Nanobody variants against a Bacillales anti-sigma regulatory factor

The target was an anti-sigma regulatory factor, a serine/threonine protein kinase from Bacillales.

Target sequence: MNNYEEELKLLVKKADDISRAMDMTDEIANKMGFIHYDRLFLRLVTEEACMNAYEYCQKTNQQGFWICWDHNHKDCLSIFIKHRGKKFAITPMNGTNRGLRGRGLHLIVNLMDYVQVQGCGEYVELVMTKCITQNLKEGIGY

Starting nanobody, numbered sequentially rather than by an antibody scheme: QVQLVESGGGLVQVGGSLRLSCVVSGSIDNLPIMGWYRQAPGKRREMVADIIFLDRTNYAGSVKGRFTISRDNAKKTSYLQMNNVKPEDTGVYYCRLKTGDAYWGQGTQVTVSS

This is the structural model for those sequences.
Amino acid sequence: MNNYEEELKLLVKKADDISRAMDMTDEIANKMGFIHYDRLFLRLVTEEACMNAYEYCQKTNQQGFWICWDHNHKDCLSIFIKHRGKKFAITPMNGTNRGLRGRGLHLIVNLMDYVQVQGCGEYVELVMTKCITQNLKEGIGY
Amino acid sequence: QVQLVESGGGLVQVGGSLRLSCVVSGSIDNLPIMGWYRQAPGKRREMVADIIFLDRTNYAGSVKGRFTISRDNAKKTSYLQMNNVKPEDTGVYYCRLKTGDAYWGQGTQVTVSS
């Protein structure tokens, strides 16, 4: 019997599931104590990452993709998006980037503390981590 | 196919030290979140320590200051250095890798004798 939280994950098959994923991210971030701005950024990042994966899965005729959350680390939330495919770069693009992938990925890199794409067998995973800002005191804003 | 193999468990005297190792094999590029969990007889499995990106670490209160988690990404290996062990540290220790899925080792027994 496990004394840790079970894996929290969602299979995203249709656009409405993206809204559910955003709500789940926000609920988890709220329970962890993320401040309001970070929760908004986490919702936005979840939407952008899910839209990117959704479009890829449609183009490659995949049924859907998985989004998973790890919040066992006290101060940091990690979000994984997993589907079949090849690794792709998340390097910052220059100002002439016209692709939806480039713009959405730039947002994620700017808002998250850690972003990486990795391969695992036939799967590719986007891994994104945001940590709680440690300078806030109880009852004090910025 | 990803596999985790723990080693280094055994009998250790109260106040002693032991180092656990976990080798990850299979087709995976990185080890985003590595952790050590333990389960004492009749109790639930509990987190002991984890190490995530940029080597940020987290420890259960009961082991903080005594245990140290580390990793060597080149060797795809995680370590748990257990110092000043206590009888309540007795249990089966499991290595965990978290990606989009969770992977677990088979566990290694640690027994602290007085």

All structures and changes in binding described here were computed predictions, not laboratory observations.

1. Serine in place of Asn30, in the binder's CDR1, was predicted to weaken binding greatly relative to the starting design, which remained the template. Asn30 had hydrogen-bonded to target Gln118 through its backbone. Serine could in principle do the same, but the variant had no reliable pose, so the loss went unexplained.

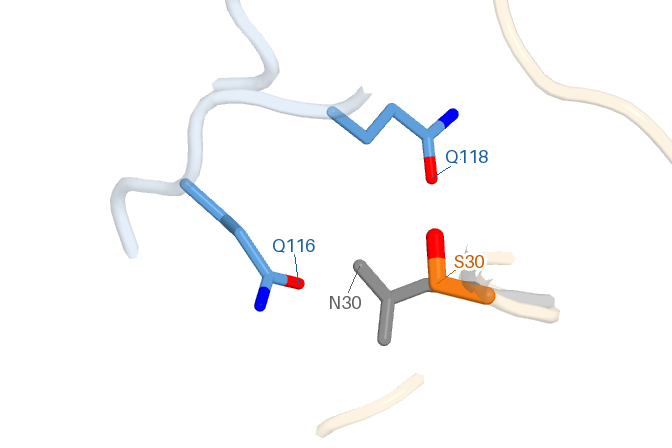
Serine in place of Asn30, overlaid on the template's pose near target Gln116 and Gln118, with the old side chain gray, the new one orange and target residues blue. In every panel, a dashed line is a polar contact in that particular model; only those that persist from model to model count as bonds in the text.

2. Phenylalanine in place of Ile33, in CDR1, was expected to hurt badly. Isoleucine had rested against target Asp70 and Phe80, and the variant could not be placed with confidence. The ring may have been too large for that space.

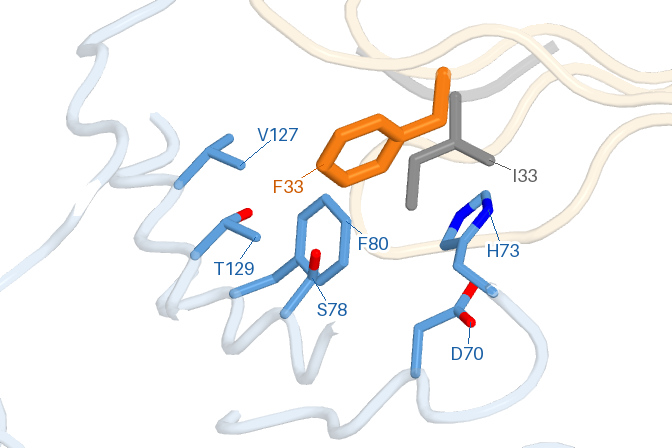
Phenylalanine in place of Ile33, with target Asp70, His73 and Phe80.

3. With glutamine in place of Ile52, in CDR2, binding was predicted to weaken. Isoleucine had touched target His73 and Cys76, whereas glutamine kept only His73. Binder Asp50 also lost its hold on that histidine, although the backbone of binder Thr57 gained a hydrogen bond to it. A nonpolar side chain probably suited the cysteine better than an amide did.

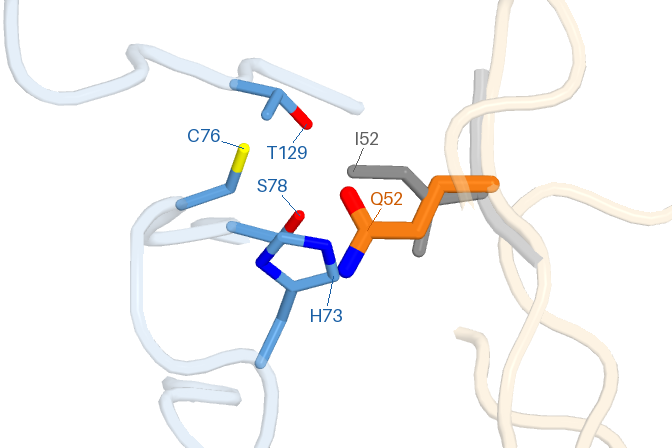
Glutamine in place of Ile52, with target His73 and Cys76.

4. Phenylalanine in place of Thr99, in CDR3, was expected to hurt. It traded a hydrogen bond to target Glu125 for packing against target Lys82, Gln118, Cys120 and Glu125. Binder Tyr103 gained a hydrogen bond to target Lys82, but Asn30, Pro32 and Ile33 in CDR1 each lost contact, suggesting that the ring was accommodated at that loop's expense.

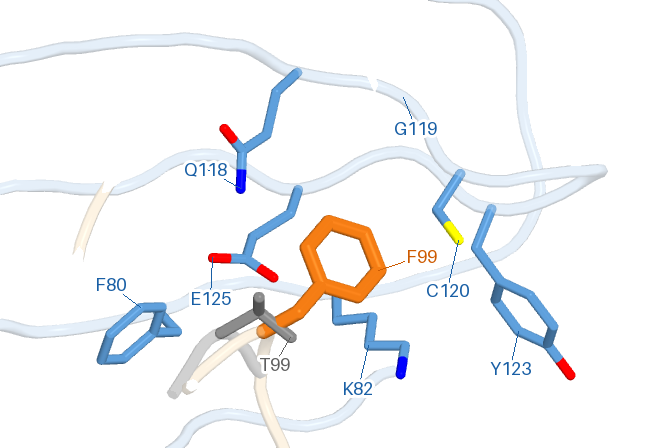
Phenylalanine in place of Thr99, with target Lys82, Gln118, Cys120 and Glu125.

5. Alanine in place of Ser27, in CDR1, left predicted binding about the same and was not adopted. The hydroxyl's hydrogen bond to target Gly121 disappeared, while the bond between the two backbones survived. The hydroxyl therefore seemed dispensable.

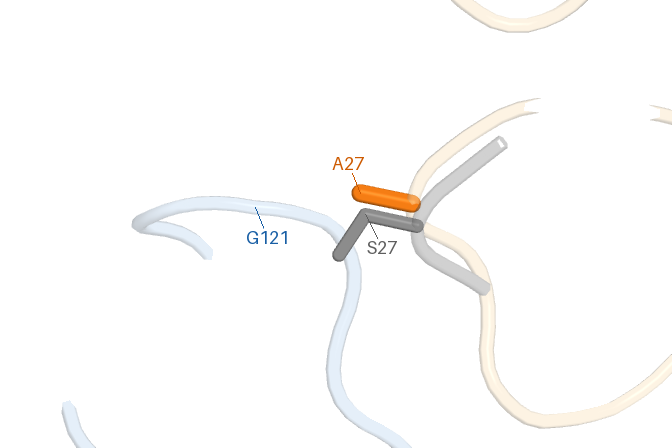
Alanine in place of Ser27, beside target Gly121.

6. Arginine in place of Lys98, in CDR3, was predicted to strengthen binding, and this variant became the template. Arginine kept lysine's packing against target Asp70 and Phe80, adding a salt bridge to Asp70 and a hydrogen bond to the backbone of target Trp69. Its broad guanidinium group can engage several acceptors at once, which plausibly explained the gain. The backbone of framework Arg45 also gained a hydrogen bond to target Tyr4.

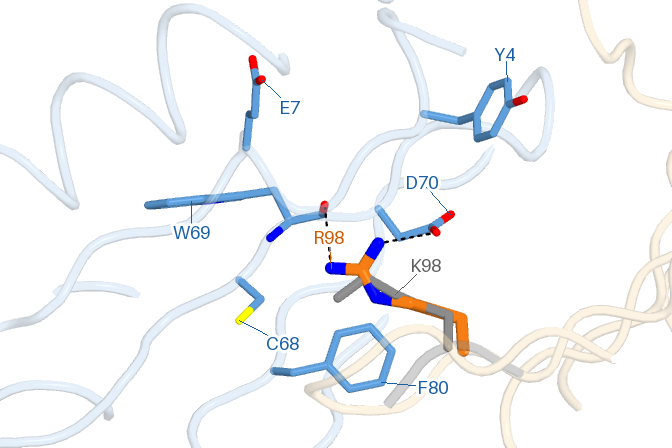
Arginine in place of Lys98, with target Trp69, Asp70 and Phe80.

7. Proline in place of Asp29 and threonine in place of Ile33 in CDR1, methionine in place of Thr57 in CDR2 and lysine in place of Arg96 in CDR3 were together expected to hurt severely. No dependable pose emerged. In the template, Asp29 and Arg96 had formed salt bridges with target Lys87 and Asp70 respectively, Ile33 had supplied packing, and Thr57 had only grazed target His73. Proline lacks both aspartate's charge and a backbone NH, but no single change could be blamed.

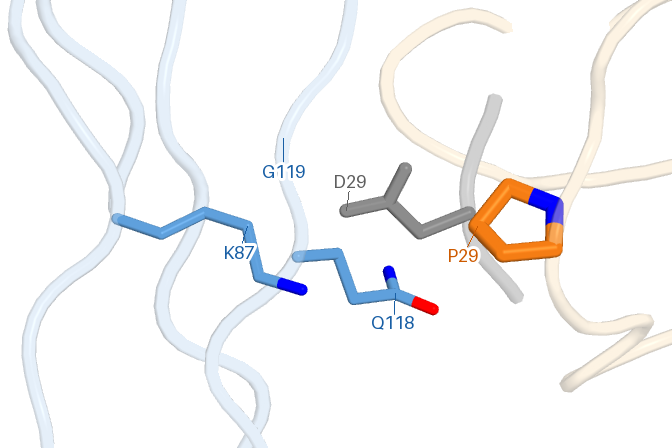
Proline in place of Asp29, with target Lys87, Gln118 and Gly119.

8. Binding was predicted to weaken sharply with arginine in place of Ser27, tryptophan in place of both Asp29 and Asn30, and histidine in place of Arg98.

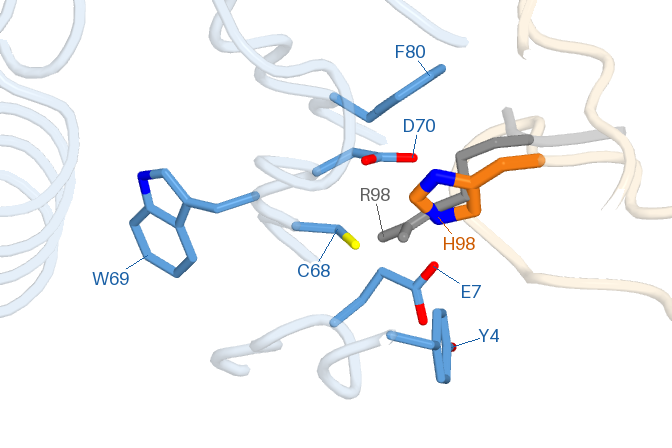
Histidine in place of Arg98, with target Trp69, Asp70 and Phe80.

9. Proline in place of Phe53 and glycine in place of Leu54 in CDR2, with lysine in place of Arg98 and glutamate in place of Ala102 in CDR3, were expected to help. All four entered the template, reversing the earlier change at position 98. Phe53 had covered target Asp113, Tyr114, Thr129 and Cys131; proline kept only Tyr114, which Gly54 brushed. Lys98 gave up arginine's polar bonds but formed a salt bridge with target Glu7. Neither Leu54 nor Ala102 had made lasting contact, whereas Glu102 lay against target Tyr4 and hydrogen-bonded to it, despite the nearby negative charge of Glu7. Framework Arg45 and Met47 paired backbone to backbone with target Tyr4 and Asn2, while binder Pro32 and Tyr37 lost contacts with target Val127 and Asn72. A closer fit to the target's N-terminus may have outweighed the losses, though no change could be credited alone.

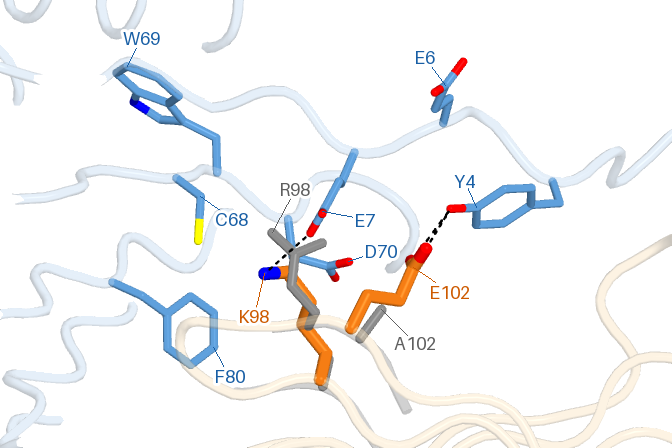
Lysine in place of Arg98 and glutamate in place of Ala102, with target Tyr4, Glu7, Asp70 and Phe80.

10. Glycine in place of Asp29 was predicted to weaken binding greatly. Aspartate had formed a salt bridge with target Lys87 and bonded to the backbone of target Gly119 through both its side chain and its own backbone. Glycine made no stable contact and the binder adopted a different pose, suggesting that Asp29 had anchored CDR1.

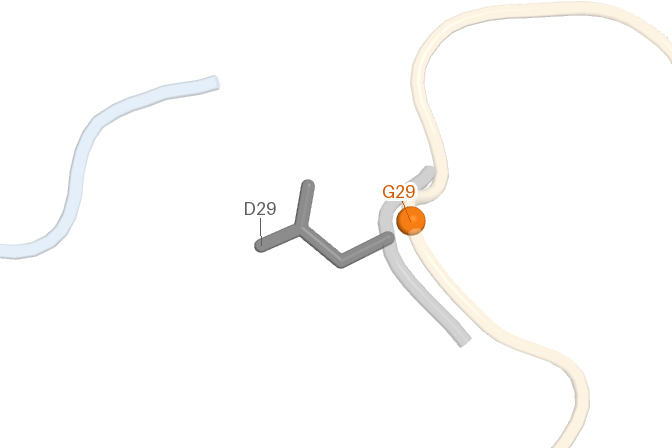
Glycine in place of Asp29, with the template overlaid on the variant's pose and no target residue near enough to draw.

11. Asparagine in place of Thr99 was expected to hurt a great deal. The hydrogen bond to target Glu125 was lost and the binder sat differently, with asparagine only skimming target Cys131 through Gln134. Since both a polar and an aromatic replacement fared poorly, the site seemed to prefer threonine's compact shape and hydroxyl.

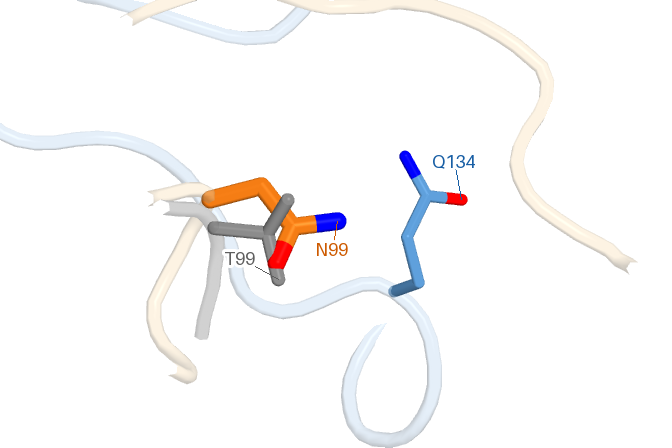
Asparagine in place of Thr99 near target Gln134, with the template overlaid on the variant's pose.

12. Glutamine in place of Ile33, tryptophan in place of Arg56, leucine in place of Asn58 and phenylalanine in place of Gly100, spanning all three CDRs, were predicted to weaken binding. Trp56 extended arginine's packing to target Asp113, Tyr114 and Thr129, Leu58 settled against target His73, and Phe100 spread over a patch including target Trp66, Cys68 and Phe80. However, Gln33 scarcely reached isoleucine's former partners, and the backbone bonds of binder Asn30, Arg45 and Met47 disappeared. The added packing apparently did not repay these losses.

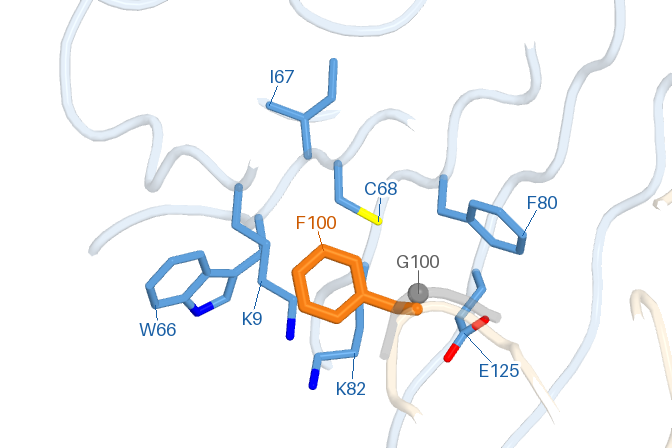
Phenylalanine in place of Gly100, with target Trp66, Cys68, Phe80, Lys82 and Glu125.

13. Lysine in place of Ile52, leucine in place of Arg56 and histidine in place of Thr57 in CDR2, plus arginine in place of Glu102 in CDR3, were expected to hurt severely. The variant could not be positioned reliably. Positive charge at sites that had faced target His73, Cys76 and Tyr4 was a possible cause, as was disturbing Arg56's packing against target Cys76 and Cys131.

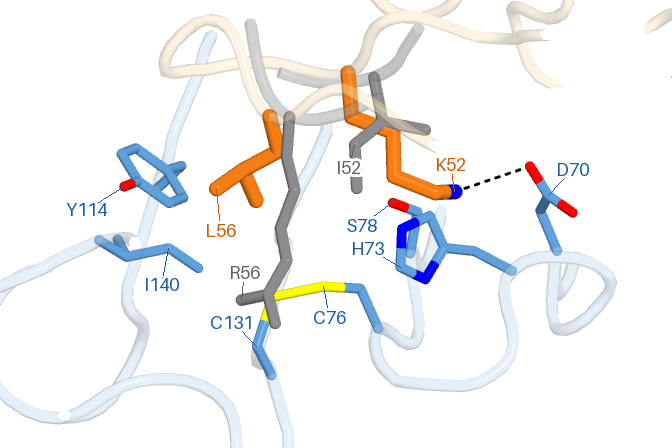
Leucine in place of Arg56 and lysine in place of Ile52, with target His73, Cys76 and Cys131.

14. With histidine in place of Glu102, binding was predicted to weaken sharply. Histidine exchanged glutamate's contacts with target Tyr4 for a hydrogen bond to target Glu5 and packing against Glu7. Framework Arg45 now leaned on Tyr4, but it and Met47 lost their backbone pairing. Holding the target's N-terminus in position seemed to matter more than relieving repulsion between the glutamates.

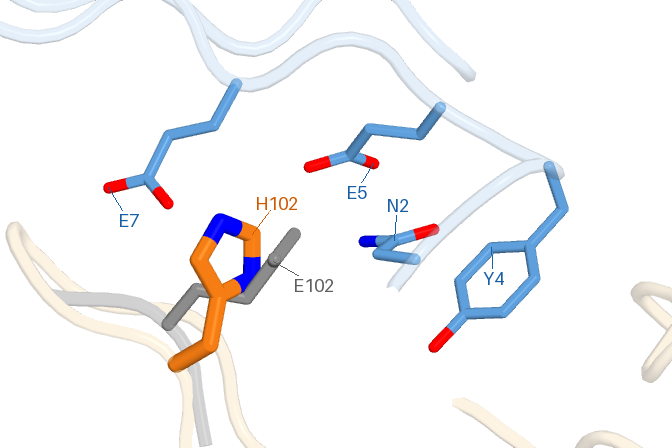
Histidine in place of Glu102, with target Asn2, Tyr4, Glu5 and Glu7.

15. Proline in place of Asn30 in CDR1, with leucine in place of Ile52, phenylalanine in place of Gly54 and tryptophan in place of Thr57 in CDR2, was expected to hurt badly. Without a trustworthy pose, the cause stayed uncertain. Proline may have disrupted the backbone bond to target Gln118, or the rings may have crowded target Tyr114 and His73, which their smaller predecessors had only brushed.

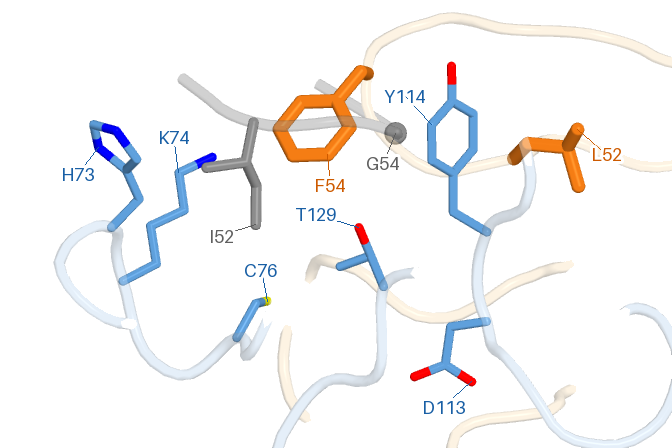
Phenylalanine in place of Gly54 and leucine in place of Ile52, with target His73, Cys76 and Tyr114.

16. Serine in place of Gly100, in CDR3, was predicted to weaken binding. It kept the backbone bond to target Glu125 and added hydrogen bonds to that residue and target Lys82. Yet the framework's pairing with target Asn2 and Tyr4 vanished, as did the salt bridge from binder Lys98 to target Glu7. The Phe100 variant had lost that pairing too, so even a small side chain here may have shifted the binder.

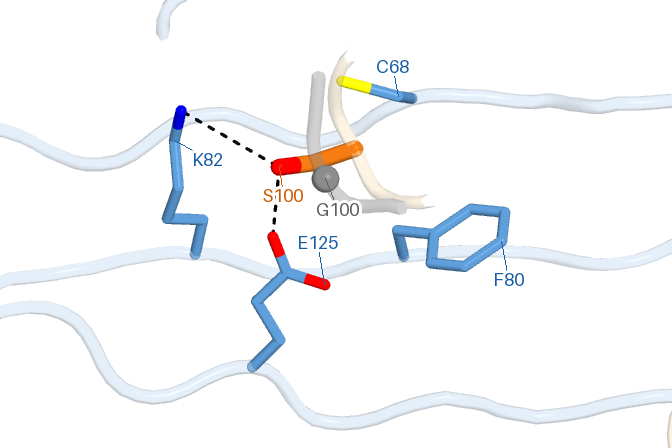
Serine in place of Gly100, with target Lys82 and Glu125.

17. Threonine in place of Asp29, tyrosine in place of Ile52, arginine in place of Gly100 and glutamate in place of Asp101 were together expected to hurt greatly. No pose was convincing enough to show why. The changes removed the charge facing target Lys87, enlarged two residues whose replacement had already fared poorly, and lengthened the CDR3 side chain that had formed a salt bridge with target Lys82.

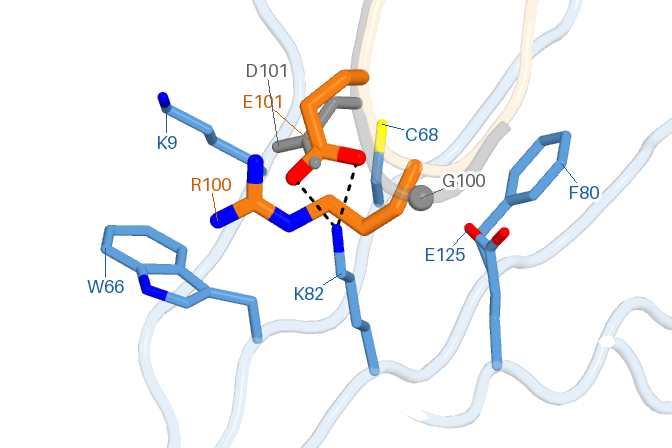
Arginine in place of Gly100 and glutamate in place of Asp101, with target Phe80, Lys82 and Glu125.

The best design was variant 9, predicted to bind far more strongly than the starting nanobody. It differed from the start by proline in place of Phe53, glycine in place of Leu54 and glutamate in place of Ala102, and its interface was modelled with confidence.

Final sequence: QVQLVESGGGLVQVGGSLRLSCVVSGSIDNLPIMGWYRQAPGKRREMVADIIPGDRTNYAGSVKGRFTISRDNAKKTSYLQMNNVKPEDTGVYYCRLKTGDEYWGQGTQVTVSS

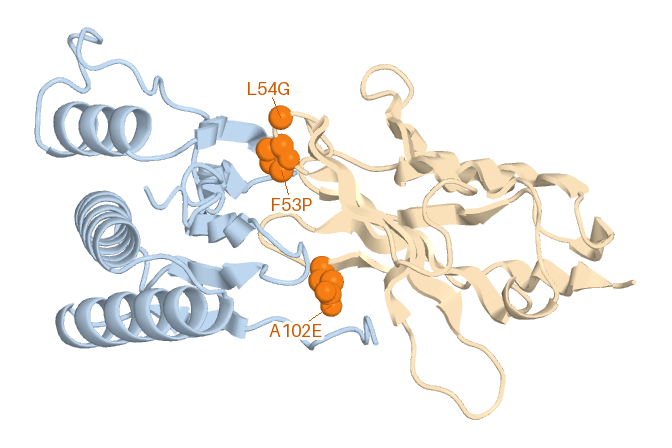
The whole final complex, with the target pale blue, the binder pale orange and side chains that differ from the start as orange spheres.

The predictions favored a binder that engaged this target through all three CDRs and its framework. In CDR1 they favored acidic Asp29 against target Lys87 and Gly119, Asn30 beside target Gln118, and aliphatic Ile33 against target Asp70 and Phe80. In CDR2 they favored nonpolar Ile52 against target His73 and Cys76. In CDR3 they favored compact Thr99 and Gly100 beside target Glu125, and Glu102 against target Tyr4. Position 98 was basic in every template: arginine did better in the starting background, while the best design carried lysine. That design also retained salt bridges from binder Arg96 and Asp101 to target Asp70 and Lys82, though neither was tested alone.

The predictions disfavored aromatic rings at binder positions 33 and 99, an amide at 52 or 99, and removal of the acid at 29 or 102. Above all, they favored preserving the backbone hydrogen bonds from CDR1 and from framework Arg45 and Met47 over gaining local contacts at their expense.